# Side-chain swaps in an antibody Fv against a HicB family protein

The target was a HicB family protein from an Elusimicrobiota bacterium.

Target sequence: MTRSDLALSCVIVRQPKGFTALCLDLDVASEGLSAAKAKRMLQEAVEFYLDSAIENNLPYLRHVPKAQDPRQTSPDSVIEEFVMRVGLAVQARA

Starting Fv, with VH and VL each numbered sequentially: VH: QVQLQQPGAELVKPGASVKVSCKASGYTFNIVAMYWVKQRPGQGLEWIGRIYPWSGNTNYNQKFKGKATLTVDKSSSTAYMQLSSLTSEDSAVYYCAISTYEHSTAMHYWGQGTSVTVSS VL: DIVMTQSQKFMSTSVGDRVSVTCKASQNILDSLAWYQQKPGQSPKALIYSADDRFSGVPDRFTGSGSGTDFTLTISNVQSEDLAEYFCQQGYSIPLTFGAGTKLELK

This is the structural model for those sequences.
């Protein structure tokens, strides 16, 4: 099995009733009552999204435009920036 | 085995600057944020700020803007905090710490601390 | 800035007891709370994140609870090695802020 790692740029945005975790490279988001819980939910959503896209040979990168990036639009609400590393299981072709 | 190595002590004069190092090992330095925390005896813990090694972006506690400057050297997996214009109020133990991926802003691993003493 | 208040500076206990350390946030921080243990001459040790999740390797006798503004760290069956200072920390808003600490002492 050949493994290919992605390093995905992500942010946690503080909300009145929760935290939003957003993957800026995939435009995938999730929520939680803490930054850690939001991040855990995002990882599950990202893994599901990538597994589906790769399985169907679909392009998966979809960057959030800078004009919509919370680091630009709502910097005081960004509680954390982080990098999510996701291993892509790539079957070697015979 | 995550390790954050800090010098044990720094003795400095008032008005000078000091640069405290934090040498990281046992994890991928470039993708984990580094936090800095001040502790004076009887004063508890104060968050100084955080630096993201992949971008160099920083967030400072407003109290420490102008006092502390955070940098990284990715090639040596080392974070630095420079304290400027030192006074006796800067005498404290300074920790570097990281929050591992799944714990967000909760600081999982801490250095052993650097005792900075400002004396004339 | 969010003020984290630990109203008890000192608490006395005996080995085998159950003790609760409290922490109150000046505003709703949802579940965004961590607990640390610190012994003299040592760096803080992470115990709890997200109000009630234990860090790996932390004994089951340490339990975090609460949400919103009122949080509790409960230590069941206190051991002599649990005699330390305990700090809460909020992660809802920067600057990240800590409680002043609660020192657990032997009766």
């Amino acid at each position: 099995m050949t493994r290919s790692d992605l390093a995905l740029s992500c942010v946690i945005v503080r909300q009145p009733k929760g935290f939003t975790a957003l993957c800026l490279d995939l435009d995938v988001a999730s929520e939680g009552l803490s930054a850690a819980k939001a991040k855990r939910m995002l990882q599950e959503a990202v893994e599901f999204y990538l597994d589906s896209a790769i399985e169907n040979n679909l392009p998966y990168l979809r960057h959030v435009p800078k004009a919509q990036d919370p680091r630009q639009t709502s910097p005081d609400s960004v509680i954390e920036e982080f990098v999510m590393r996701v291993g892509l299981a790539v079957q070697a072709r015979a | 085995q995550v390790q954050l190595q800090q010098p044990g002590a720094e003795l400095v004069k008032p008005g000078a600057s000091v640069k405290v190092s934090c040498k990281a090992s046992g994890y991928t330095f470039n993708i984990v944020a580094m936090y800095w925390v001040k502790q004076r005896p009887g004063q508890g813990l104060e968050w100084i700020g955080r630096i993201y090694p992949w971008s160099g972006n920083t967030n400072y506690n407003q109290k420490f803007k102008g006092k502390a400057t955070l940098t990284v050297d990715k090639s040596s997996s080392t974070a630095y905090m420079q304290l400027s214009s030192l006074t006796s109020e800067d005498s404290a133990v300074y920790y570097c710490a990281i929050s591992t991926y799944e714990h967000s802003t909760a600081m999982h691993y801490w250095g052993q601390g650097t005792s900075v003493t400002v004396s004339s | 800035d969010i003020v984290m208040t630990q109203s008890q500076k000192f608490m006395s206990t005996s080995v085998g007891d159950r003790v609760s350390v409290t922490c109150k946030a000046s505003q709703n921080i949802l579940d965004s709370l961590a607990w640390y243990q610190q012994k003299p001459g040592q760096s803080p040790k992470a115990l709890i994140y997200s109000a009630d999740d234990r860090f790996s390797g932390v004994p089951d006798r340490f339990t975090g609870s609460g949400s919103g503004t009122d949080f509790t760290l409960t230590i069941s069956n206190v051991q002599s090695e649990d005699l330390a200072e305990y700090f809460c920390q909020q992660g809802y808003s920067i600057p990240l802020t800590f409680g002043a600490g609660t020192k657990l002492e032997l009766k």

All structures and binding outcomes were computed, and none was measured.

## CDR-H2 and the neighbouring loops

The first candidate carried VH R50→V and VH W54→A, and its complex was predicted to be tighter than that of the starting design. Valine gave up the arginine's hydrogen bond to the backbone of target I79. Alanine only grazed target V83, where tryptophan had covered E81, F82 and V83. Nearby, VH S55 and N57 gained hydrogen bonds to target E81, although VH Y52 lost its bond to that residue's backbone. This exchange did not clearly explain the gain, but both swaps were carried forward as the running best.

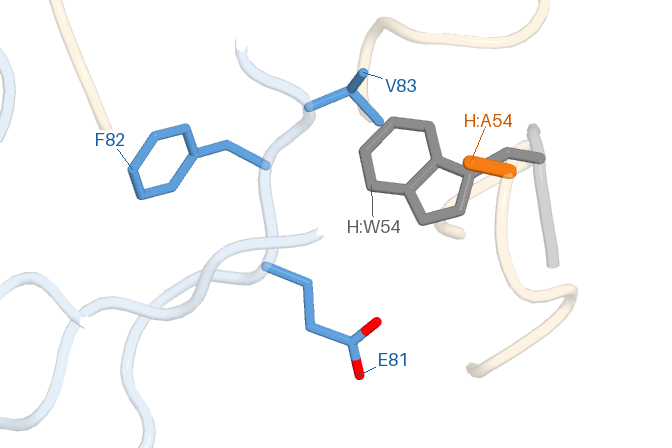
VH W54→A beside target E81, F82 and V83, with the old side chain gray, the new one orange and target residues blue. These views use one predicted model apiece and draw its polar contacts as dashes; the text counts only contacts that most of the models share.

After VH E102→Y and VL Y92→F, predicted affinity stood far below that of the running best. No reliable pose emerged. VH E102 had only brushed target A36, whereas VL Y92 had packed against target R14 and F19 and hydrogen-bonded to the backbone of Q15. Phenylalanine lacks the hydroxyl for such a bond, although added bulk in CDR-H3 may also have been responsible.

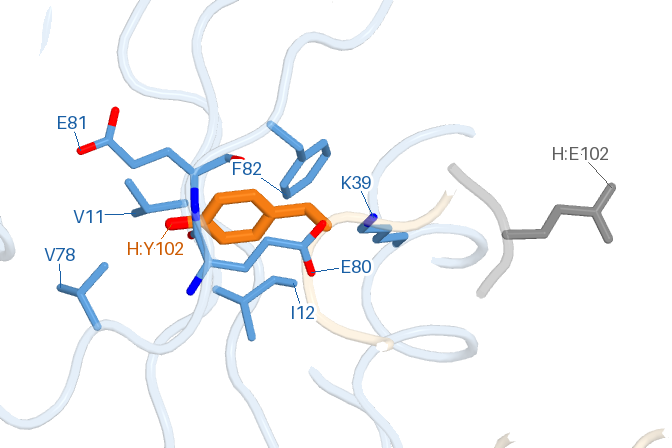
VH E102→Y laid onto the earlier pose, near target K39, E80 and F82.

The candidate with VH Y52→S and VH Y101→W was likely a far looser binder than the running best. Tryptophan kept the tyrosine's contacts with target K39, F82 and M84, and added packing and a hydrogen bond at Q43. Serine, however, scarcely reached target E81, where VH Y52 had lain against both E80 and E81. Losing that ring was the more apparent cost.

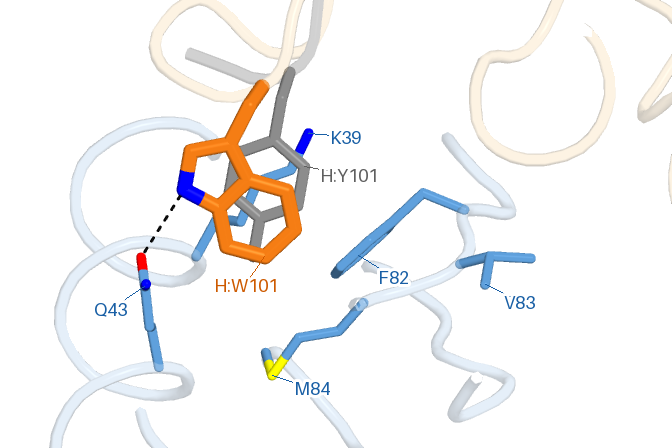
VH Y101→W among target K39, Q43, F82 and M84.

With VH Y52→E and VH N59→Q in place, the target was predicted to be engaged far worse than by the running best. The complex could not be modelled with confidence. VH N59 had been marginal, just touching target V78. The glutamate would have put a negative charge beside target E80 and E81, making repulsion a plausible contributor.

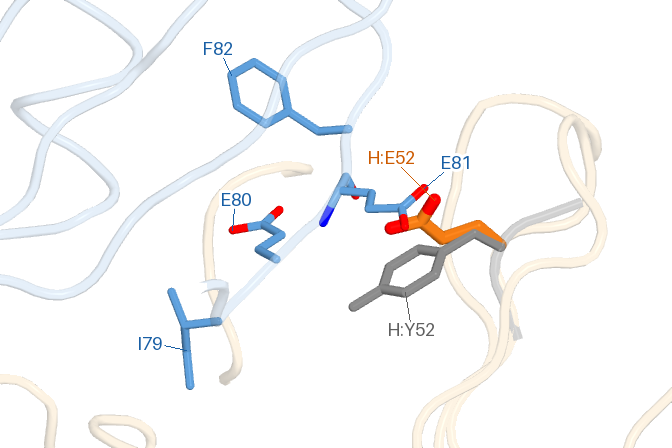
VH Y52→E superimposed on the earlier pose, beside target E80 and E81.

Following VL D31→Q and VL S93→W, the modelled complex was much less stable. It had no dependable pose. In the running best, VL D31 had lightly touched target L33 and S34, and VL S93 had grazed R14 and I79. Such slight contacts did not explain the decline, though tryptophan may have needed more room than CDR-L3 offered.

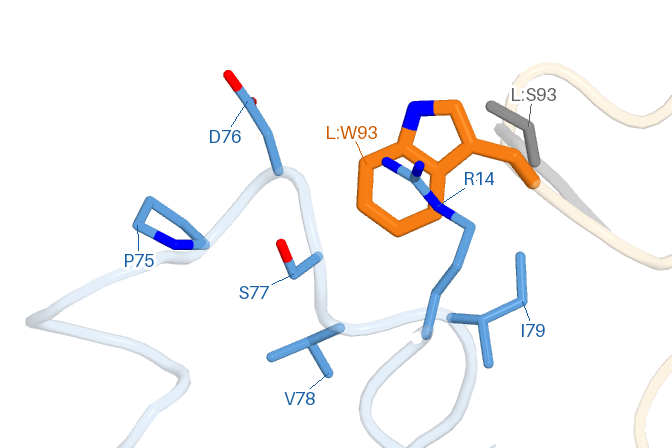
VL S93→W laid onto the earlier pose, near target R14 and I79.

With VH Y52→H and VH Y101→M, the binder was expected to hold the target far less firmly. Its placement was uncertain. Both tyrosines had supplied broad, flat surfaces, one against target E80 and E81 and the other against K39, F82 and M84. A smaller ring and a flexible chain may have covered these patches poorly.

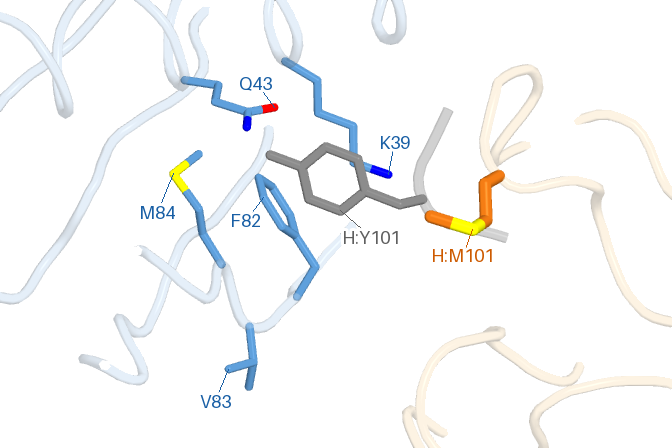
VH Y101→M with target K39, Q43, F82 and M84.

## CDR-H3 between target A35 and E80

The complex bearing VH S104→T and VH T105→P was likely far looser than with the running best. No trustworthy pose was obtained. VH S104 had rested on target A35 and hydrogen-bonded to E80, while VH T105 had skimmed I79 and E80. Threonine retains a hydroxyl, but its extra methyl group or the rigid proline may have distorted the loop.

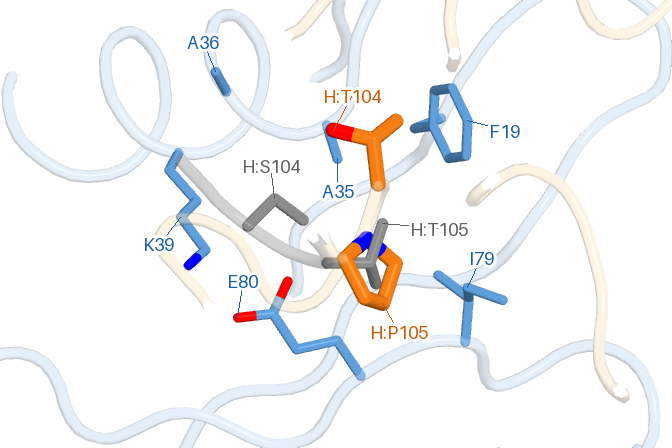
VH S104→T and VH T105→P superimposed on the earlier pose, near target A35, I79 and E80.

Computed affinity after VH Y101→E and VH S104→H fell well below that of the running best. Histidine preserved the hydrogen bond to target E80 and the contact with A35, and added packing on I12, I79 and E80. Glutamate kept only the backbone hydrogen bond to target K39, abandoning the tyrosine's packing on K39, F82 and M84. VH I31 also lost its contact with target R85. The histidine's new contacts apparently could not offset these losses.

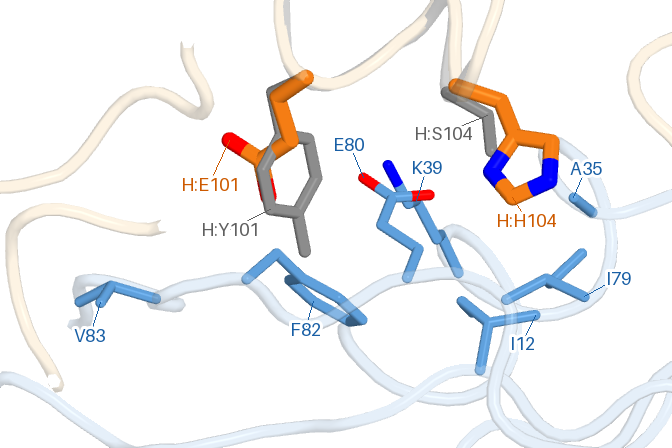
VH S104→H and VH Y101→E with target I12, A35, K39, E80 and F82.

For VH S104→D with VL S50→D, the likely result was a much looser binder. The prediction gave no credible arrangement of the complex. VL S50, in CDR-L2, had made only glancing contact with target S34 and A36. At VH 104, aspartate would have faced the like charge of target E80 where serine had offered a hydrogen bond, which may have outweighed any attraction to nearby lysines.

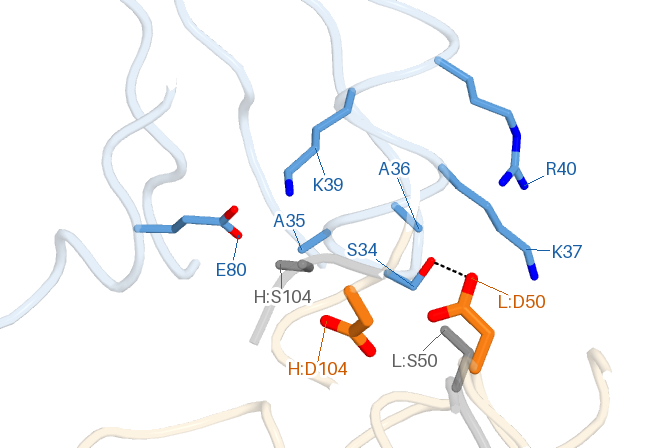
VH S104→D and VL S50→D near target S34, A35, A36 and E80.

## The light-chain loops at target F19, with heavy-chain partners

With VH Y101→W and VL Y92→W, modelled engagement of the target was worse than by the running best. The VH tryptophan again retained the tyrosine's contacts and reached target Q43. The VL tryptophan packed on target R14, G18 and F19 but lost the hydrogen bond to the Q15 backbone. VL L30 lost contact with target G18, and VL S93 gained a hydrogen bond to R14. Since VH Y101→W had fared worse still alongside VH Y52→S, that serine was probably costlier than the VL tryptophan.

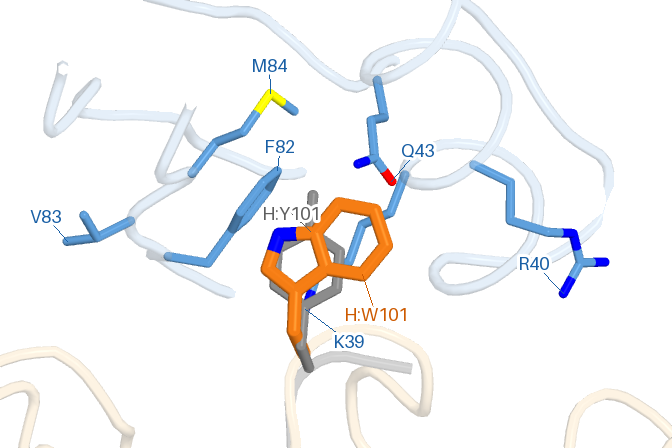
VH Y101→W against target K39, Q43, F82 and M84.

Following VH S104→L and VL L30→Y, predicted stability dropped sharply. The pose was unreliable. Leucine could not have reproduced the serine's hydrogen bond to target E80. In CDR-L1, tyrosine may have been too large for the place where VL L30 had nestled against target K17, G18 and F19.

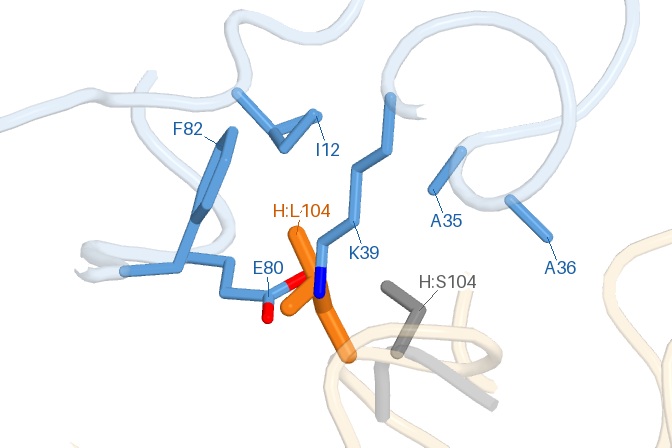
VH S104→L laid onto the earlier pose, among target A35, K39 and E80.

With VH S104→E and VL L30→I, the binder was predicted to hold the target much less firmly. Again, no convincing pose was found. Glutamate, like aspartate, risked repelling target E80. Isoleucine was the milder swap, although its different branching might have disturbed packing on target K17, G18 and F19.

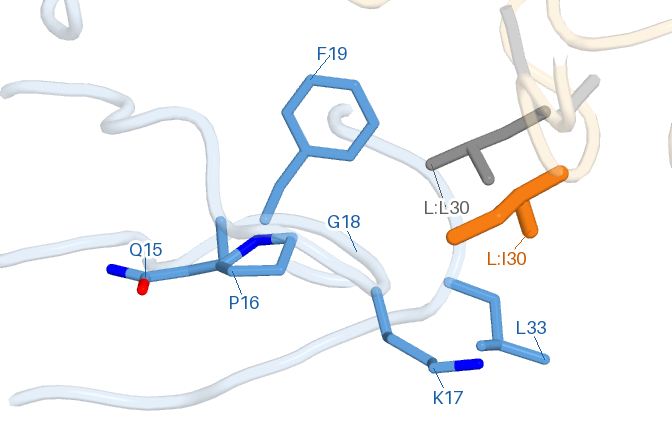
VL L30→I beside target K17, G18 and F19.

The complex with VH Y101→S and VL Y92→R was likely far looser than with the running best. Serine retained only the backbone hydrogen bond to target K39. Arginine still packed on target R14 and hydrogen-bonded to the backbone of Q15, P16 and G18, but it left F19. The pose shifted, and VL L30 lost contact with target K17. Extra polar bonds seemingly did not replace the aromatic packing on target F19 and F82.

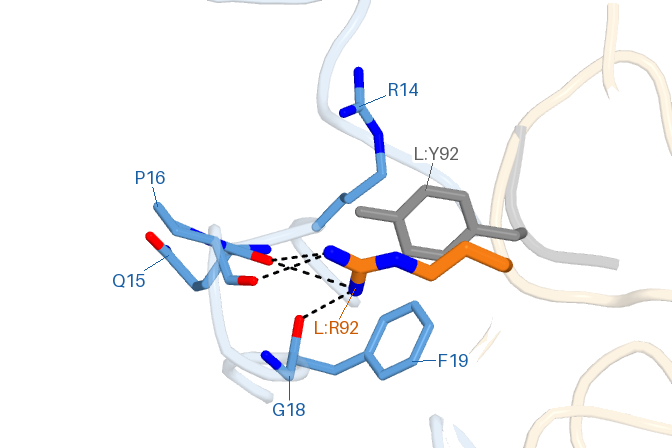
VL Y92→R with target R14, Q15, P16, G18 and F19.

Expected affinity after VH Y52→H and VL S32→L stood far below that of the running best. The binder could not be placed confidently. Leucine may have crowded target F19, which the small VL S32 already touched. Histidine at VH 52 had now accompanied a steep decline with different partners, suggesting that it substituted poorly for tyrosine against target E80 and E81.

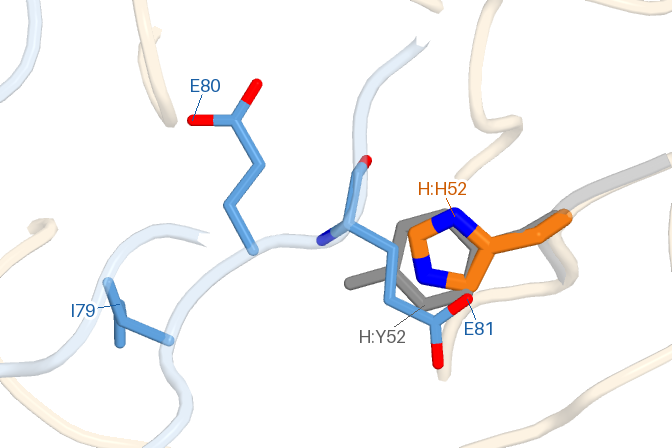
VH Y52→H superimposed on the earlier pose, beside target I79, E80 and E81.

## The target surface around F82

The candidate with VH A54→W and VH Y101→F was likely a tighter binder than the running best. The restored tryptophan packed on target E81, F82 and V83, where alanine had only grazed V83. Phenylalanine kept the backbone hydrogen bond to target K39 and the packing on K39, F82 and M84, and also lay against Q43, so the tyrosine hydroxyl appeared dispensable. VH Y52 regained its hydrogen bond to the target E81 backbone and VH T105 packed on E80, while VH S55 lost its bond to E81. Fuller aromatic coverage plausibly explained the gain, though neither swap was isolated, and both were retained.

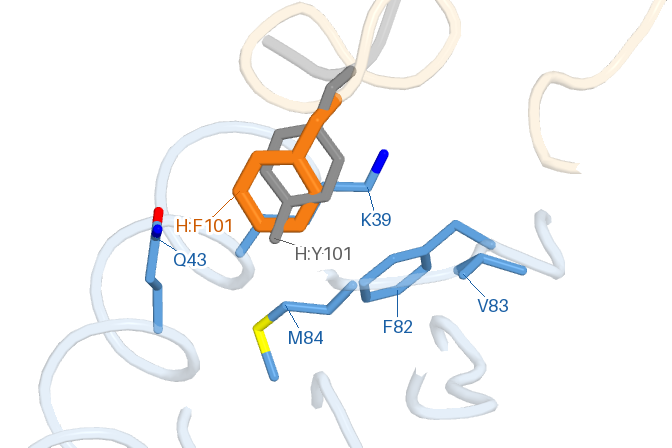
VH Y101→F against target K39, Q43, F82 and M84.

## What the target wants from a binder

That candidate was the best overall. It differed from the start only by VH R50→V and VH Y101→F and was predicted to bind more tightly, with a moderately confident interface.

Final sequence: VH: QVQLQQPGAELVKPGASVKVSCKASGYTFNIVAMYWVKQRPGQGLEWIGVIYPWSGNTNYNQKFKGKATLTVDKSSSTAYMQLSSLTSEDSAVYYCAISTFEHSTAMHYWGQGTSVTVSS VL: DIVMTQSQKFMSTSVGDRVSVTCKASQNILDSLAWYQQKPGQSPKALIYSADDRFSGVPDRFTGSGSGTDFTLTISNVQSEDLAEYFCQQGYSIPLTFGAGTKLELK

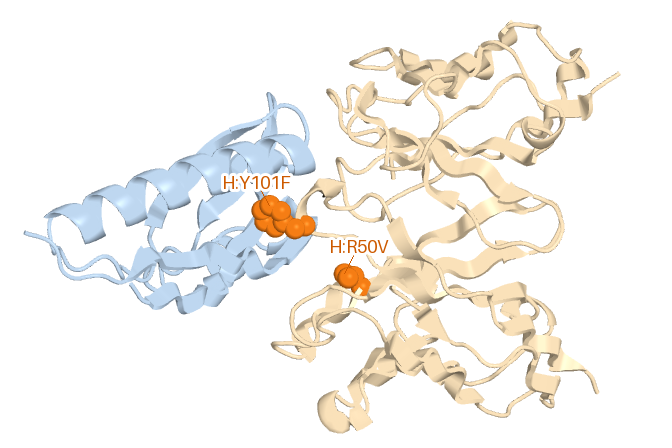
The whole final complex, with the target pale blue, the binder pale orange and side chains that differ from the start as orange spheres.

Because swaps always came in pairs, preferences at single positions remained inferences. The predictions favored aromatic coverage of the target strand from E80 to M84: tyrosine at VH 52, phenylalanine at VH 101 and probably tryptophan at VH 54, with VH I31 alongside on target V83 and R85. Valine was acceptable at VH 50 despite making no steady contact. Between target A35 and E80, they favored a small, neutral hydrogen-bond donor, serine, at VH 104.

On the light chain, the predictions favored surrounding target F19 with leucine at VL 30, serine at VL 32 and tyrosine at VL 92, which also bonded to the Q15 backbone. VL D31 formed a salt bridge with target K37 in the final model. The changes to avoid, by the same predictions, were acidic residues facing target E80 and E81, larger side chains at VH 104, non-aromatic residues at VH 101, and replacement of VH Y52 or VL Y92.